# Designing an antibody against a Treponema phagedenis cupin domain protein

This site on the cupin domain protein of Treponema phagedenis mixes hydrophobic side chains, many on strands, with loops rich in acidic, basic and amide groups. A binder must cover the nonpolar surface while offering partners to the polar groups it shields from water.

Target sequence: MVITKSEMTTRVQNELKGGKGEVRIIDYFKNDLVPNCKLFSEMTIPAGGSIGEHTHLNETEVYVIRSGSAIVTDSGKDLPAAAGDIVVTGHNQSHSIRNAGDTPLIITAVIVTE

Starting antibody Fv: VH: QVQLQESGAEVMKPGASVKISCKATGYTFTNYDMEWMKQRPGGGLEYIGEIDPGNGKSYYNEKFKGKATFTADTSSNTAYMQLSSLTSEDSAVYYCARDDYFDFYWGQGTTLTVSS VL: DIELTQSPATLSVTPGDSVSLSCRASQSVFKNLHWYQQKSHEPPRLLIKYATQLESGIPSRFSGSGSGTDFTLSINSVETEDFGMYFCGQSFSGLRTFGGGTKLEIK

Co-folded model of the target and the binder:
């Protein structure tokens, strides 16, 4: 099966999870297509933007950094992440991510249930 | 448009069981957890727990283990909460709710009255 | 469990007054704090999500502030339809919890 770009849903969330700026979201497919996958989306975080601190219970969120640079807050520690890096948070841990650069931060976000 | 339609009010006797339904429309039922809340007379809200309709797994607030049981029917897009061994303490309004990464939606509520 | 403490329990005001309602969390919830209005015989209505974000269709006289443990819902120039119960709720922990509520009533 191939899902074309024209079949994908695009949306915008302001201050996602209490963060900053407008996050543009492209959902790659309807969530019932892949078992145990609650989210599979591209997210574009503008310069100065962020996704606010939140917790994952009984699930794992993975960010794949596709373009740009980020600072990830993971259990109270700030960690840099660059294109090609993977950020993994789950098991009742909290995290946030902010754009550390002056170009758009583009990530792929995946949530897998435990 | 996301809508959560709960079953109608129930009047039950102590010791009975009741099953409250929550029919979901306007979204893919299996993709989002369904939460349940209790609101006692006087306004206090309590989280009972949630079910993942996609895999049938449930999480319960410890206070409600043994009292509440969640199920989901993916063929009818309906979540259910069964309350067992009813007492007057179970008289409340019960809400289903859908929380996702982005939005939050409440059902209209089901009033349960347990009386002799 | 994250306990949410609302104060005051009751607030008696005249339409046109400006008011503030307080919610304090027992530990940081960052911005994962939401405000609800509930009128008699109705389900809760979301007013403010993530501490400060006004929900679509809610009048601009409502605003929220705070982060971490201390949060405030403000109503500028209370209108007669604003009387009722107000709850805070947190979504940070897996065990979602709510405050006991503040009743806003006509003086």
């Amino acid at each position: 099966m191939v899902i074309t770009k024209s079949e994908m849903t695009t949306r915008v969330q302001n201050e996602l999870k209490g963060g900053k700026g407008e996050v543009r979201i492209i959902d790659y497919f309807k969530n019932d297509l892949v078992p145990n996958c609650k989210l599979f989306s591209e997210m574009t975080i503008p310069a100065g933007g962020s996704i606010g601190e939140h917790t994952h219970l009984n699930e794992t969120e993975v960010y794949v950094i596709r373009s740009g640079s980020a600072i990830v807050t993971d259990s109270g520690k700030d960690l840099p992440a660059a294109a090609g890096d993977i950020v993994v948070t789950g098991h009742n841990q909290s995290h946030s991510i902010r754009n550390a650069g002056d170009t758009p931060l583009i990530i792929t976000a995946v949530i897998v249930t435990e | 448009q996301v809508q959560l339609q709960e079953s109608g009010a129930e009047v039950m006797k102590p010791g009975a069981s009741v099953k409250i339904s929550c029919k979901a429309t306007g979204y893919t039922f299996t993709n989002y957890d369904m939460e349940w809340m209790k609101q006692r007379p006087g306004g206090g809200l309590e989280y009972i727990g949630e079910i993942d309709p996609g895999n049938g797994k449930s999480y319960y607030n410890e206070k409600f283990k043994g009292k509440a049981t969640f199920t989901a029917d993916t063929s009818s897009n309906t979540a259910y909460m069964q309350l067992s061994s009813l007492t007057s303490e179970d008289s409340a309004v019960y809400y289903c709710a859908r929380d996702d990464y982005f939005d939050f939606y409440w059902g209209q509520g089901t009033t349960l009255t347990v009386s002799s | 469990d994250i306990e949410l403490t609302q104060s005051p329990a009751t607030l008696s005001v005249t339409p046109g007054d400006s008011v503030s309602l307080s919610c304090r969390a027992s530990q940081s919830v960052f911005k994962n704090l939401h405000w609800y209005q509930q009128k008699s015989h109705e389900p809760p209505r979301l007013l403010i999500k993530y501490a400060t974000q006004l929900e679509s269709g809610i009048p601009s006289r409502f605003s929220g502030s705070g982060s971490g443990t201390d949060f405030t819902l403000s109503i500028n120039s209370v209108e007669t339809e604003d009387f009722g119960m107000y709850f805070c709720g947190q979504s940070f922990s897996g065990l979602r919890t709510f405050g006991g509520g503040t009743k806003l009533e006509i003086k």

Numbering is sequential along each chain. All structures and binding effects here are computed estimates, which only experiments could confirm. Each design is made from the best so far, called the working design, and compared with it.

## Heavy-chain asparagine 31 to histidine and aspartate 103 to leucine; light-chain phenylalanine 30 to serine

Q: How do these mutations in CDR-H1, CDR-H3 and CDR-L1 fare?

A: Predicted binding is far weaker. Originally, light-chain Phe30 rests against target Glu53, heavy-chain Asn31 grazes the target, and heavy-chain Asp103 has no lasting contact. The mutant cannot be placed reliably, so the cause is unclear.

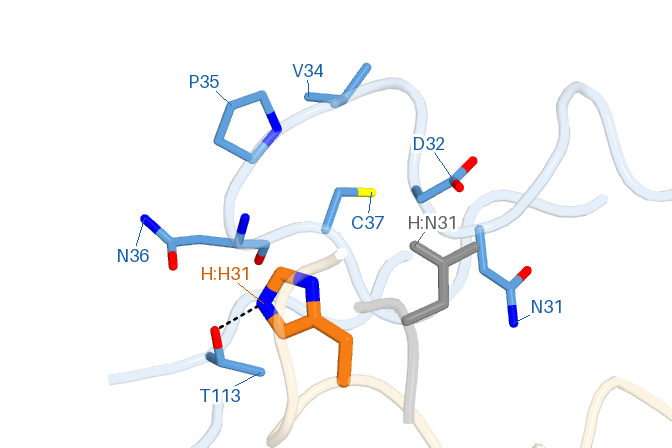
Heavy-chain asparagine 31 (gray) to histidine (orange), with target residues including Asn31, Asp32 and Asn36 in blue. Here and below, any dashes link polar atoms that lie close in one sampled model; the description keeps to bonds found in a majority of the models.

## Heavy-chain phenylalanine 102 to glycine; light-chain tyrosine 50 to methionine

Q: What follows from replacing aromatic rings in CDR-H3 and CDR-L2?

A: The design scores far below the working design. Heavy-chain Phe102 normally lies against target Arg11, Gln13, Leu16, Ile25 and Leu39, and light-chain Tyr50 against target Lys17 and Gly18. Lost packing is a plausible cause, but the mutant's position is too uncertain to check.

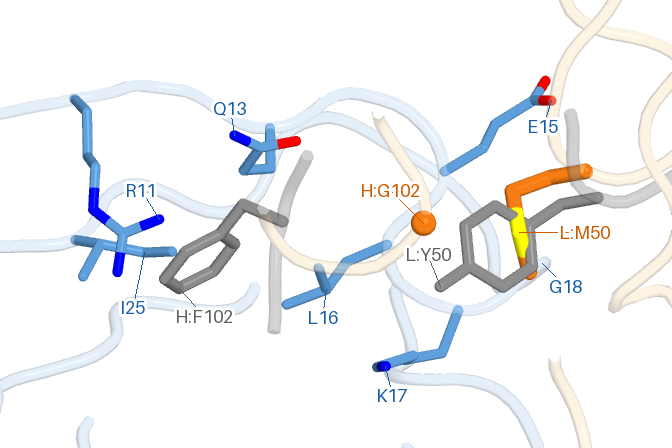
Heavy-chain phenylalanine 102 to glycine and light-chain tyrosine 50 to methionine, with target Arg11, Leu16, Lys17 and Ile25.

## Heavy-chain threonine 28 to serine and asparagine 31 to arginine

Q: What do a smaller alcohol and a long cation do in CDR-H1?

A: The modelled interface improves, and both mutations are kept. Heavy-chain Ser28 hydrogen-bonds to target Asp32, where threonine simply packed. Heavy-chain Arg31 settles against target Asn31, which the shorter asparagine only brushed. Either change could supply the gain.

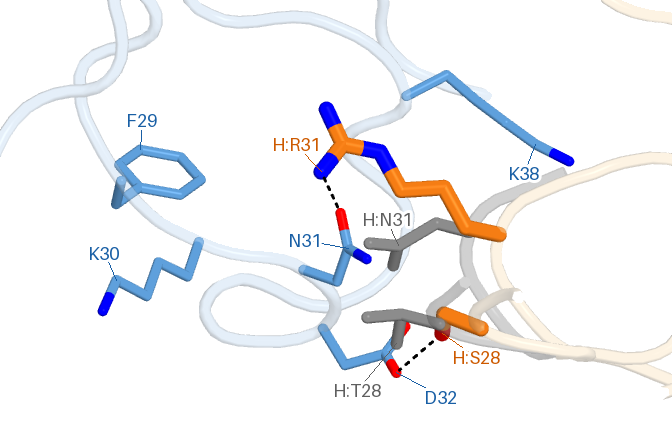
Heavy-chain threonine 28 to serine and asparagine 31 to arginine, with target Asn31, Asp32 and Lys38.

## Heavy-chain aspartate 52 to serine; light-chain phenylalanine 30 to glutamate

Q: What if CDR-H2 loses an acid and CDR-L1 gains one?

A: This design is predicted to bind far worse. It gives up the salt bridge from heavy-chain Asp52 to target Lys38, and light-chain Glu30 might repel target Glu53, the former ring's neighbour. No dependable binding arrangement emerges to test either explanation.

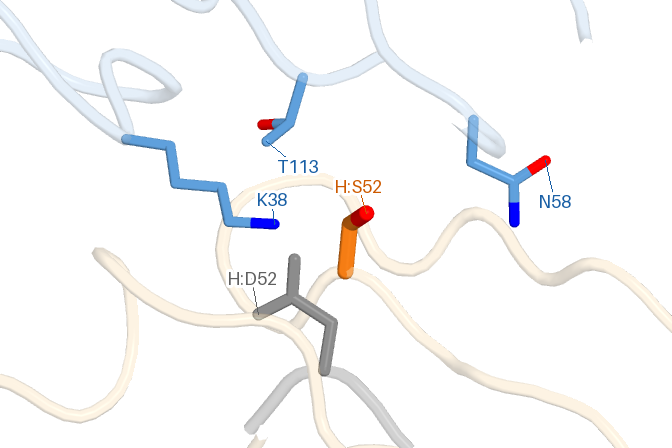
Heavy-chain aspartate 52 to serine, with target Lys38, Asn58 and Thr113.

## Heavy-chain aspartate 52 to asparagine

Q: How does a neutral amide compare with this CDR-H2 acid?

A: Predicted binding is stronger, and the mutation joins the working design. The salt bridge to target Lys38 disappears, and heavy-chain Asn52 only grazes target Thr113. Elsewhere, heavy-chain Arg31 and Phe102 gain packing against target Lys38 and Leu39 respectively, and heavy-chain Asn55 hydrogen-bonds to the backbone of target Glu114. These gains may outweigh the bridge, since an acid is costly to strip of water.

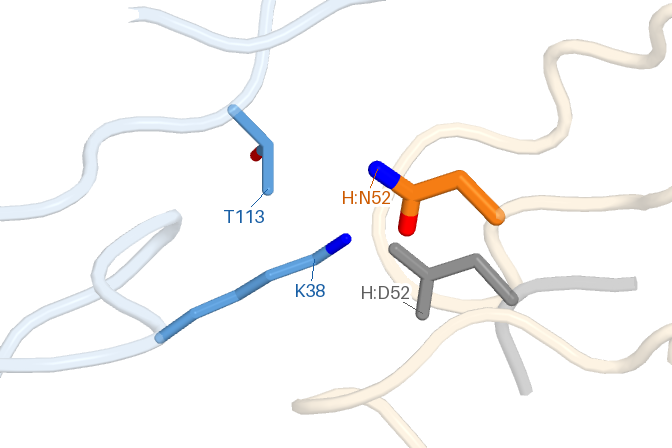
Heavy-chain aspartate 52 to asparagine, with target Lys38 and Thr113.

## Heavy-chain threonine 30 to isoleucine

Q: What happens when this CDR-H1 side chain becomes nonpolar?

A: Predicted binding is about the same, so threonine stays. Its hydrogen bond to target Asp32 gives way to isoleucine packing, while light-chain Gln53 stops packing against target Glu15. The exchange appears roughly even.

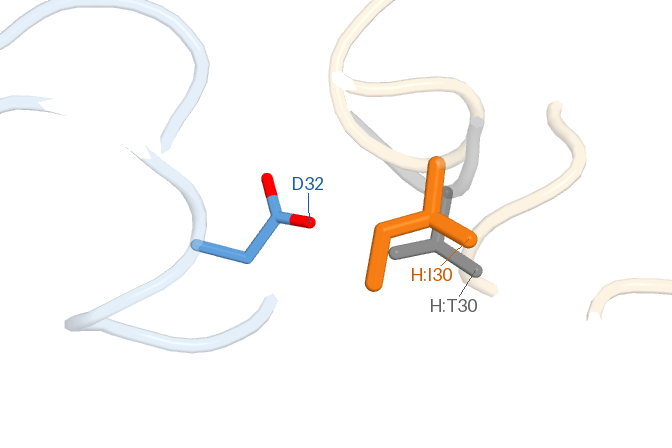
Heavy-chain threonine 30 to isoleucine, with target Asp32.

## Heavy-chain tyrosine 59 to arginine; light-chain tyrosine 50 to lysine and glycine 94 to serine

Q: How does the site receive cations in both CDR2 loops and a serine in CDR-L3?

A: The combination is computed to be highly unfavorable, and yields no trustworthy complex. Beforehand, heavy-chain Tyr59 and light-chain Gly94 skim target Asn58 and Leu57, while light-chain Tyr50 packs against and hydrogen-bonds to target Lys17. A lysine facing that lysine could be repelled, though this mutation is not tested alone.

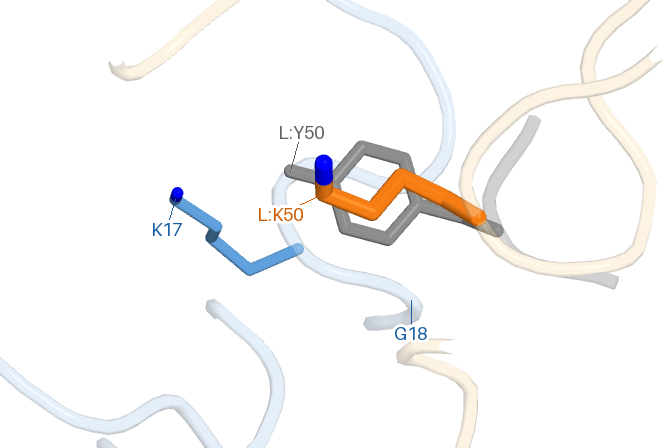
Light-chain tyrosine 50 to lysine, with target Lys17 and Gly18.

## Heavy-chain tyrosine 101 to glutamine; light-chain glycine 94 to tryptophan

Q: What comes of removing an aromatic from CDR-H3 and adding one to CDR-L3?

A: The modelled interface deteriorates sharply. Heavy-chain Tyr101 covers target Leu16, Lys17, Leu39 and Ile111 and hydrogen-bonds to Glu61, whereas glutamine retains only packing with Lys17. Heavy-chain Phe102 also loses target Leu39. Light-chain Trp94 makes fuller contact with target Leu57, apparently too little compensation.

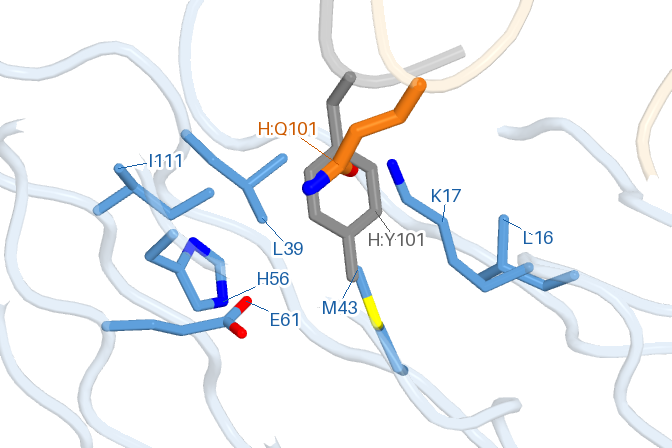
Heavy-chain tyrosine 101 to glutamine, with target Leu16, Lys17, Leu39, Glu61 and Ile111.

## Heavy-chain aspartate 33 to tyrosine

Q: How does a phenol ring compare with an acid in CDR-H1?

A: It scores above the working design and is carried forward. Heavy-chain Tyr33 trades the salt bridge with target Lys38 for packing against target Asn58 and Thr113 and hydrogen bonds to the backbones of Asn58 and Glu114. Heavy-chain Tyr32, Glu50 and Asn52 gain contacts with target Lys38, Asn58 and Asn36 respectively, although light-chain Gln53 loses packing with target Glu15. Tyrosine probably suits this polar patch by offering both surface and a hydroxyl.

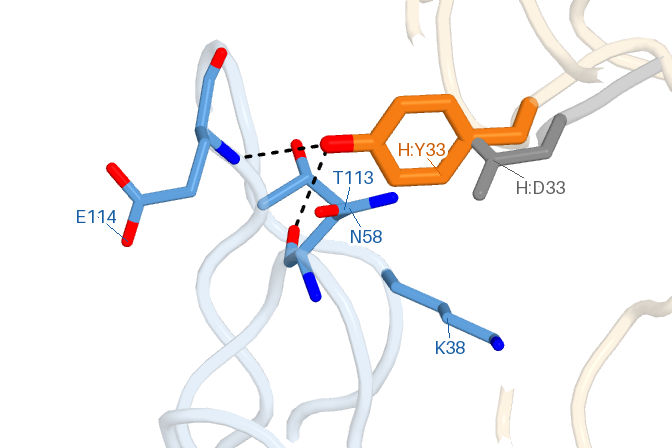
Heavy-chain aspartate 33 to tyrosine, with target Lys38, Asn58, Thr113 and Glu114.

## Light-chain serine 93 to threonine

Q: What does an extra methyl group do in CDR-L3?

A: The design scores about level, and serine remains. Serine has no stable target contact and threonine scarcely reaches target Thr55, so little seems at stake.

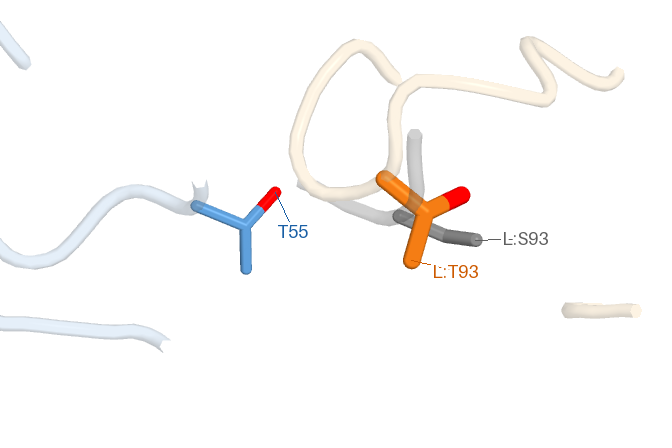
Light-chain serine 93 to threonine, with target Thr55.

## Heavy-chain phenylalanine 102 to valine

Q: How does a smaller hydrophobic residue fare in CDR-H3?

A: Predicted binding is much weaker. Valine keeps target Gln13 but loses Arg11, Leu16, Ile25 and Leu39, and heavy-chain Arg31 and light-chain Phe92 also shed contacts. Hydrophobicity without the ring's reach seems insufficient.

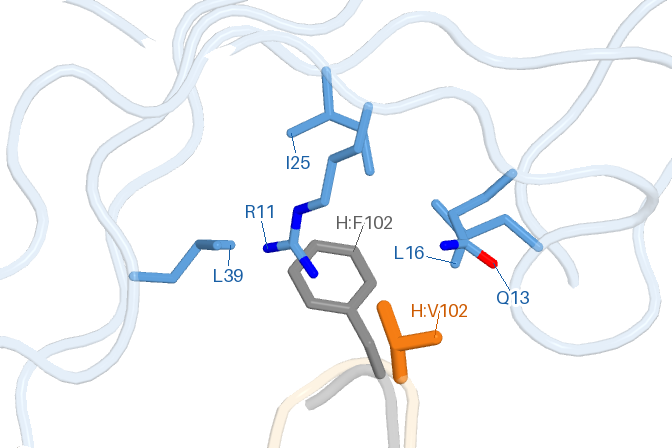
Heavy-chain phenylalanine 102 to valine, with target Arg11, Gln13, Leu16, Ile25 and Leu39.

## Heavy-chain arginine 31 to leucine

Q: What if a hydrocarbon replaces this CDR-H1 cation?

A: The mutant is predicted to bind far worse. Arginine hydrogen-bonds to the backbones of target Asn31 and Lys38, which leucine's side chain cannot do; it lies against target Asn36 and Cys37 instead. Heavy-chain Thr30 and Asn52 lose hydrogen bonds too, suggesting that arginine steadies a wider network.

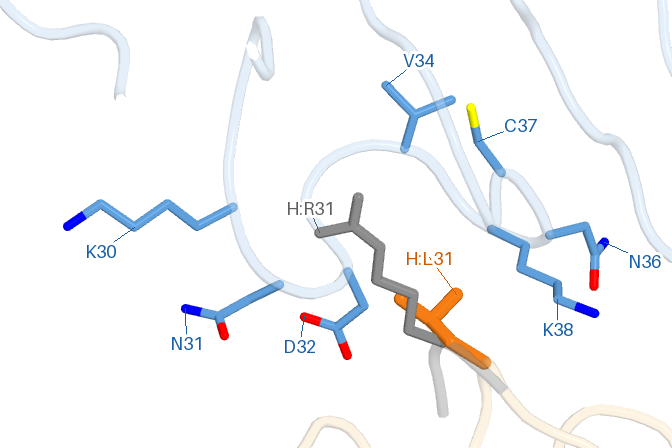
Heavy-chain arginine 31 to leucine, with target Asn31, Asn36, Cys37 and Lys38.

## Heavy-chain serine 28 to aspartate

Q: What is the effect of an acid early in CDR-H1?

A: The mutation is computed to be unfavorable. Serine sits against target Asn31 and Asp32. Aspartate hydrogen-bonds to the backbone of target Asp32 but brings like charges together, probably at a net cost. Heavy-chain Arg31 also loses its bond to target Asn31, and heavy-chain Tyr101 its contact with target Met43.

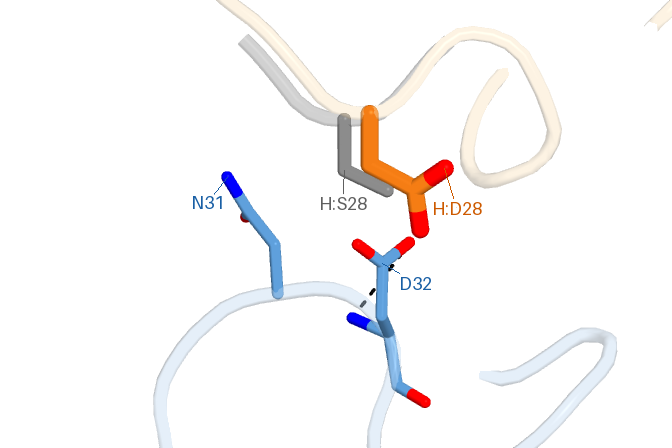
Heavy-chain serine 28 to aspartate, with target Asn31 and Asp32.

## Heavy-chain arginine 31 to aspartate, tyrosine 32 to aspartate and aspartate 99 to glutamate

Q: How do adjacent acids in CDR-H1 and a longer one in CDR-H3 perform?

A: They score far below the working design. Heavy-chain Asp31 forfeits arginine's bonds to the target backbone and approaches the like charge of target Asp32, which may contribute. Heavy-chain Asp32 adds a salt bridge to the existing packing with target Lys38, without rescuing the design. Heavy-chain Glu99, like its predecessor, hardly meets that lysine.

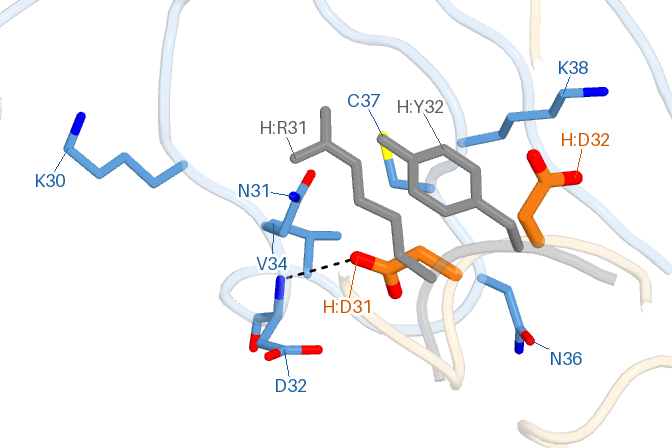
Heavy-chain arginine 31 and tyrosine 32 to aspartate, with target Asn31, Asp32 and Lys38.

## Heavy-chain serine 28 to alanine and phenylalanine 104 to tyrosine; light-chain phenylalanine 30 to histidine

Q: What do these polarity changes in CDR-H1, CDR-H3 and CDR-L1 produce?

A: The design is predicted to bind better, and all three mutations are kept. The contacts do not explain why: heavy-chain Ala28 still meets target Asn31 and Asp32, light-chain His30 still meets target Glu53, and heavy-chain position 104 still has no persistent target contact.

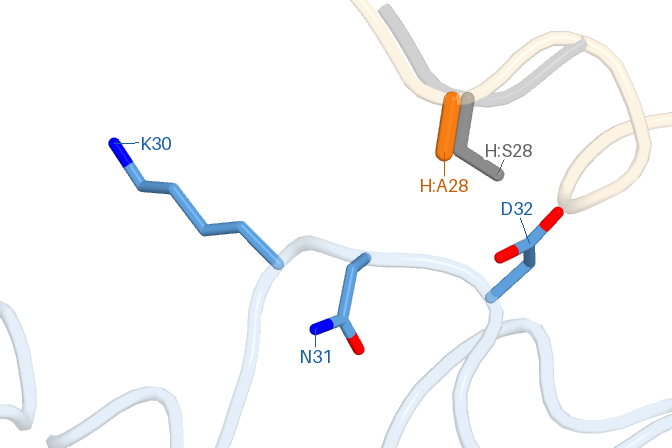
Heavy-chain serine 28 to alanine, with target Lys30, Asn31 and Asp32.

## Heavy-chain arginine 31 to valine

Q: How does a short, branched side chain fare at this CDR-H1 position?

A: The modelled interface deteriorates, so arginine stays. Valine touches target Asp32 and Lys38 but lacks arginine's hydrogen bonds to the backbones of target Phe29, Asn31 and Lys38, the likely reason. Heavy-chain Tyr101 also loses target Met43.

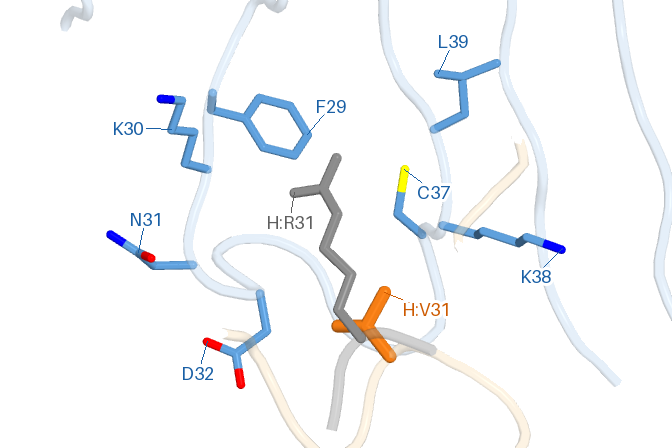
Heavy-chain arginine 31 to valine, with target Phe29, Asn31, Asp32 and Lys38.

## What this target wants from a binder

The best design carries heavy-chain Ala28, Arg31, Tyr33, Asn52 and Tyr104 with light-chain His30. It scores far above the start, and its interface is modelled with confidence.

Final sequence: VH: QVQLQESGAEVMKPGASVKISCKATGYAFTRYYMEWMKQRPGGGLEYIGEINPGNGKSYYNEKFKGKATFTADTSSNTAYMQLSSLTSEDSAVYYCARDDYFDYYWGQGTTLTVSS VL: DIELTQSPATLSVTPGDSVSLSCRASQSVHKNLHWYQQKSHEPPRLLIKYATQLESGIPSRFSGSGSGTDFTLSINSVETEDFGMYFCGQSFSGLRTFGGGTKLEIK

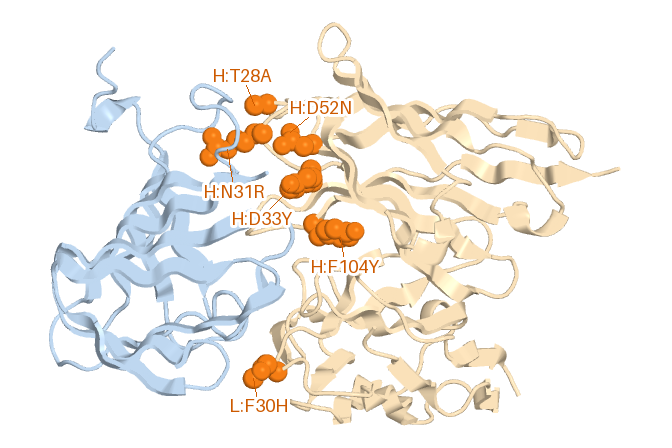
The final complex, with the target pale blue, the binder pale orange and side chains that differ from the start as orange spheres.

The predictions favor large aromatics at heavy-chain positions 101 and 102, covering target Leu16, Ile25, Leu39 and Ile111, though only Phe102 is tested alone. Along the target's polar loops, they favor hydrogen bonds to the backbone, from arginine at heavy-chain position 31, tyrosine at 33 and asparagine at 52. The last two outperform acids that form salt bridges with target Lys38. Light-chain rings complete the modelled interface, with Tyr50 against target Lys17, and His30 and Phe92 around target Glu53.

The predictions argue against shrinking heavy-chain Phe102, replacing heavy-chain Arg31 with an aliphatic residue, or placing an acid beside target Asp32, where they favor a small, neutral side chain at heavy-chain position 28.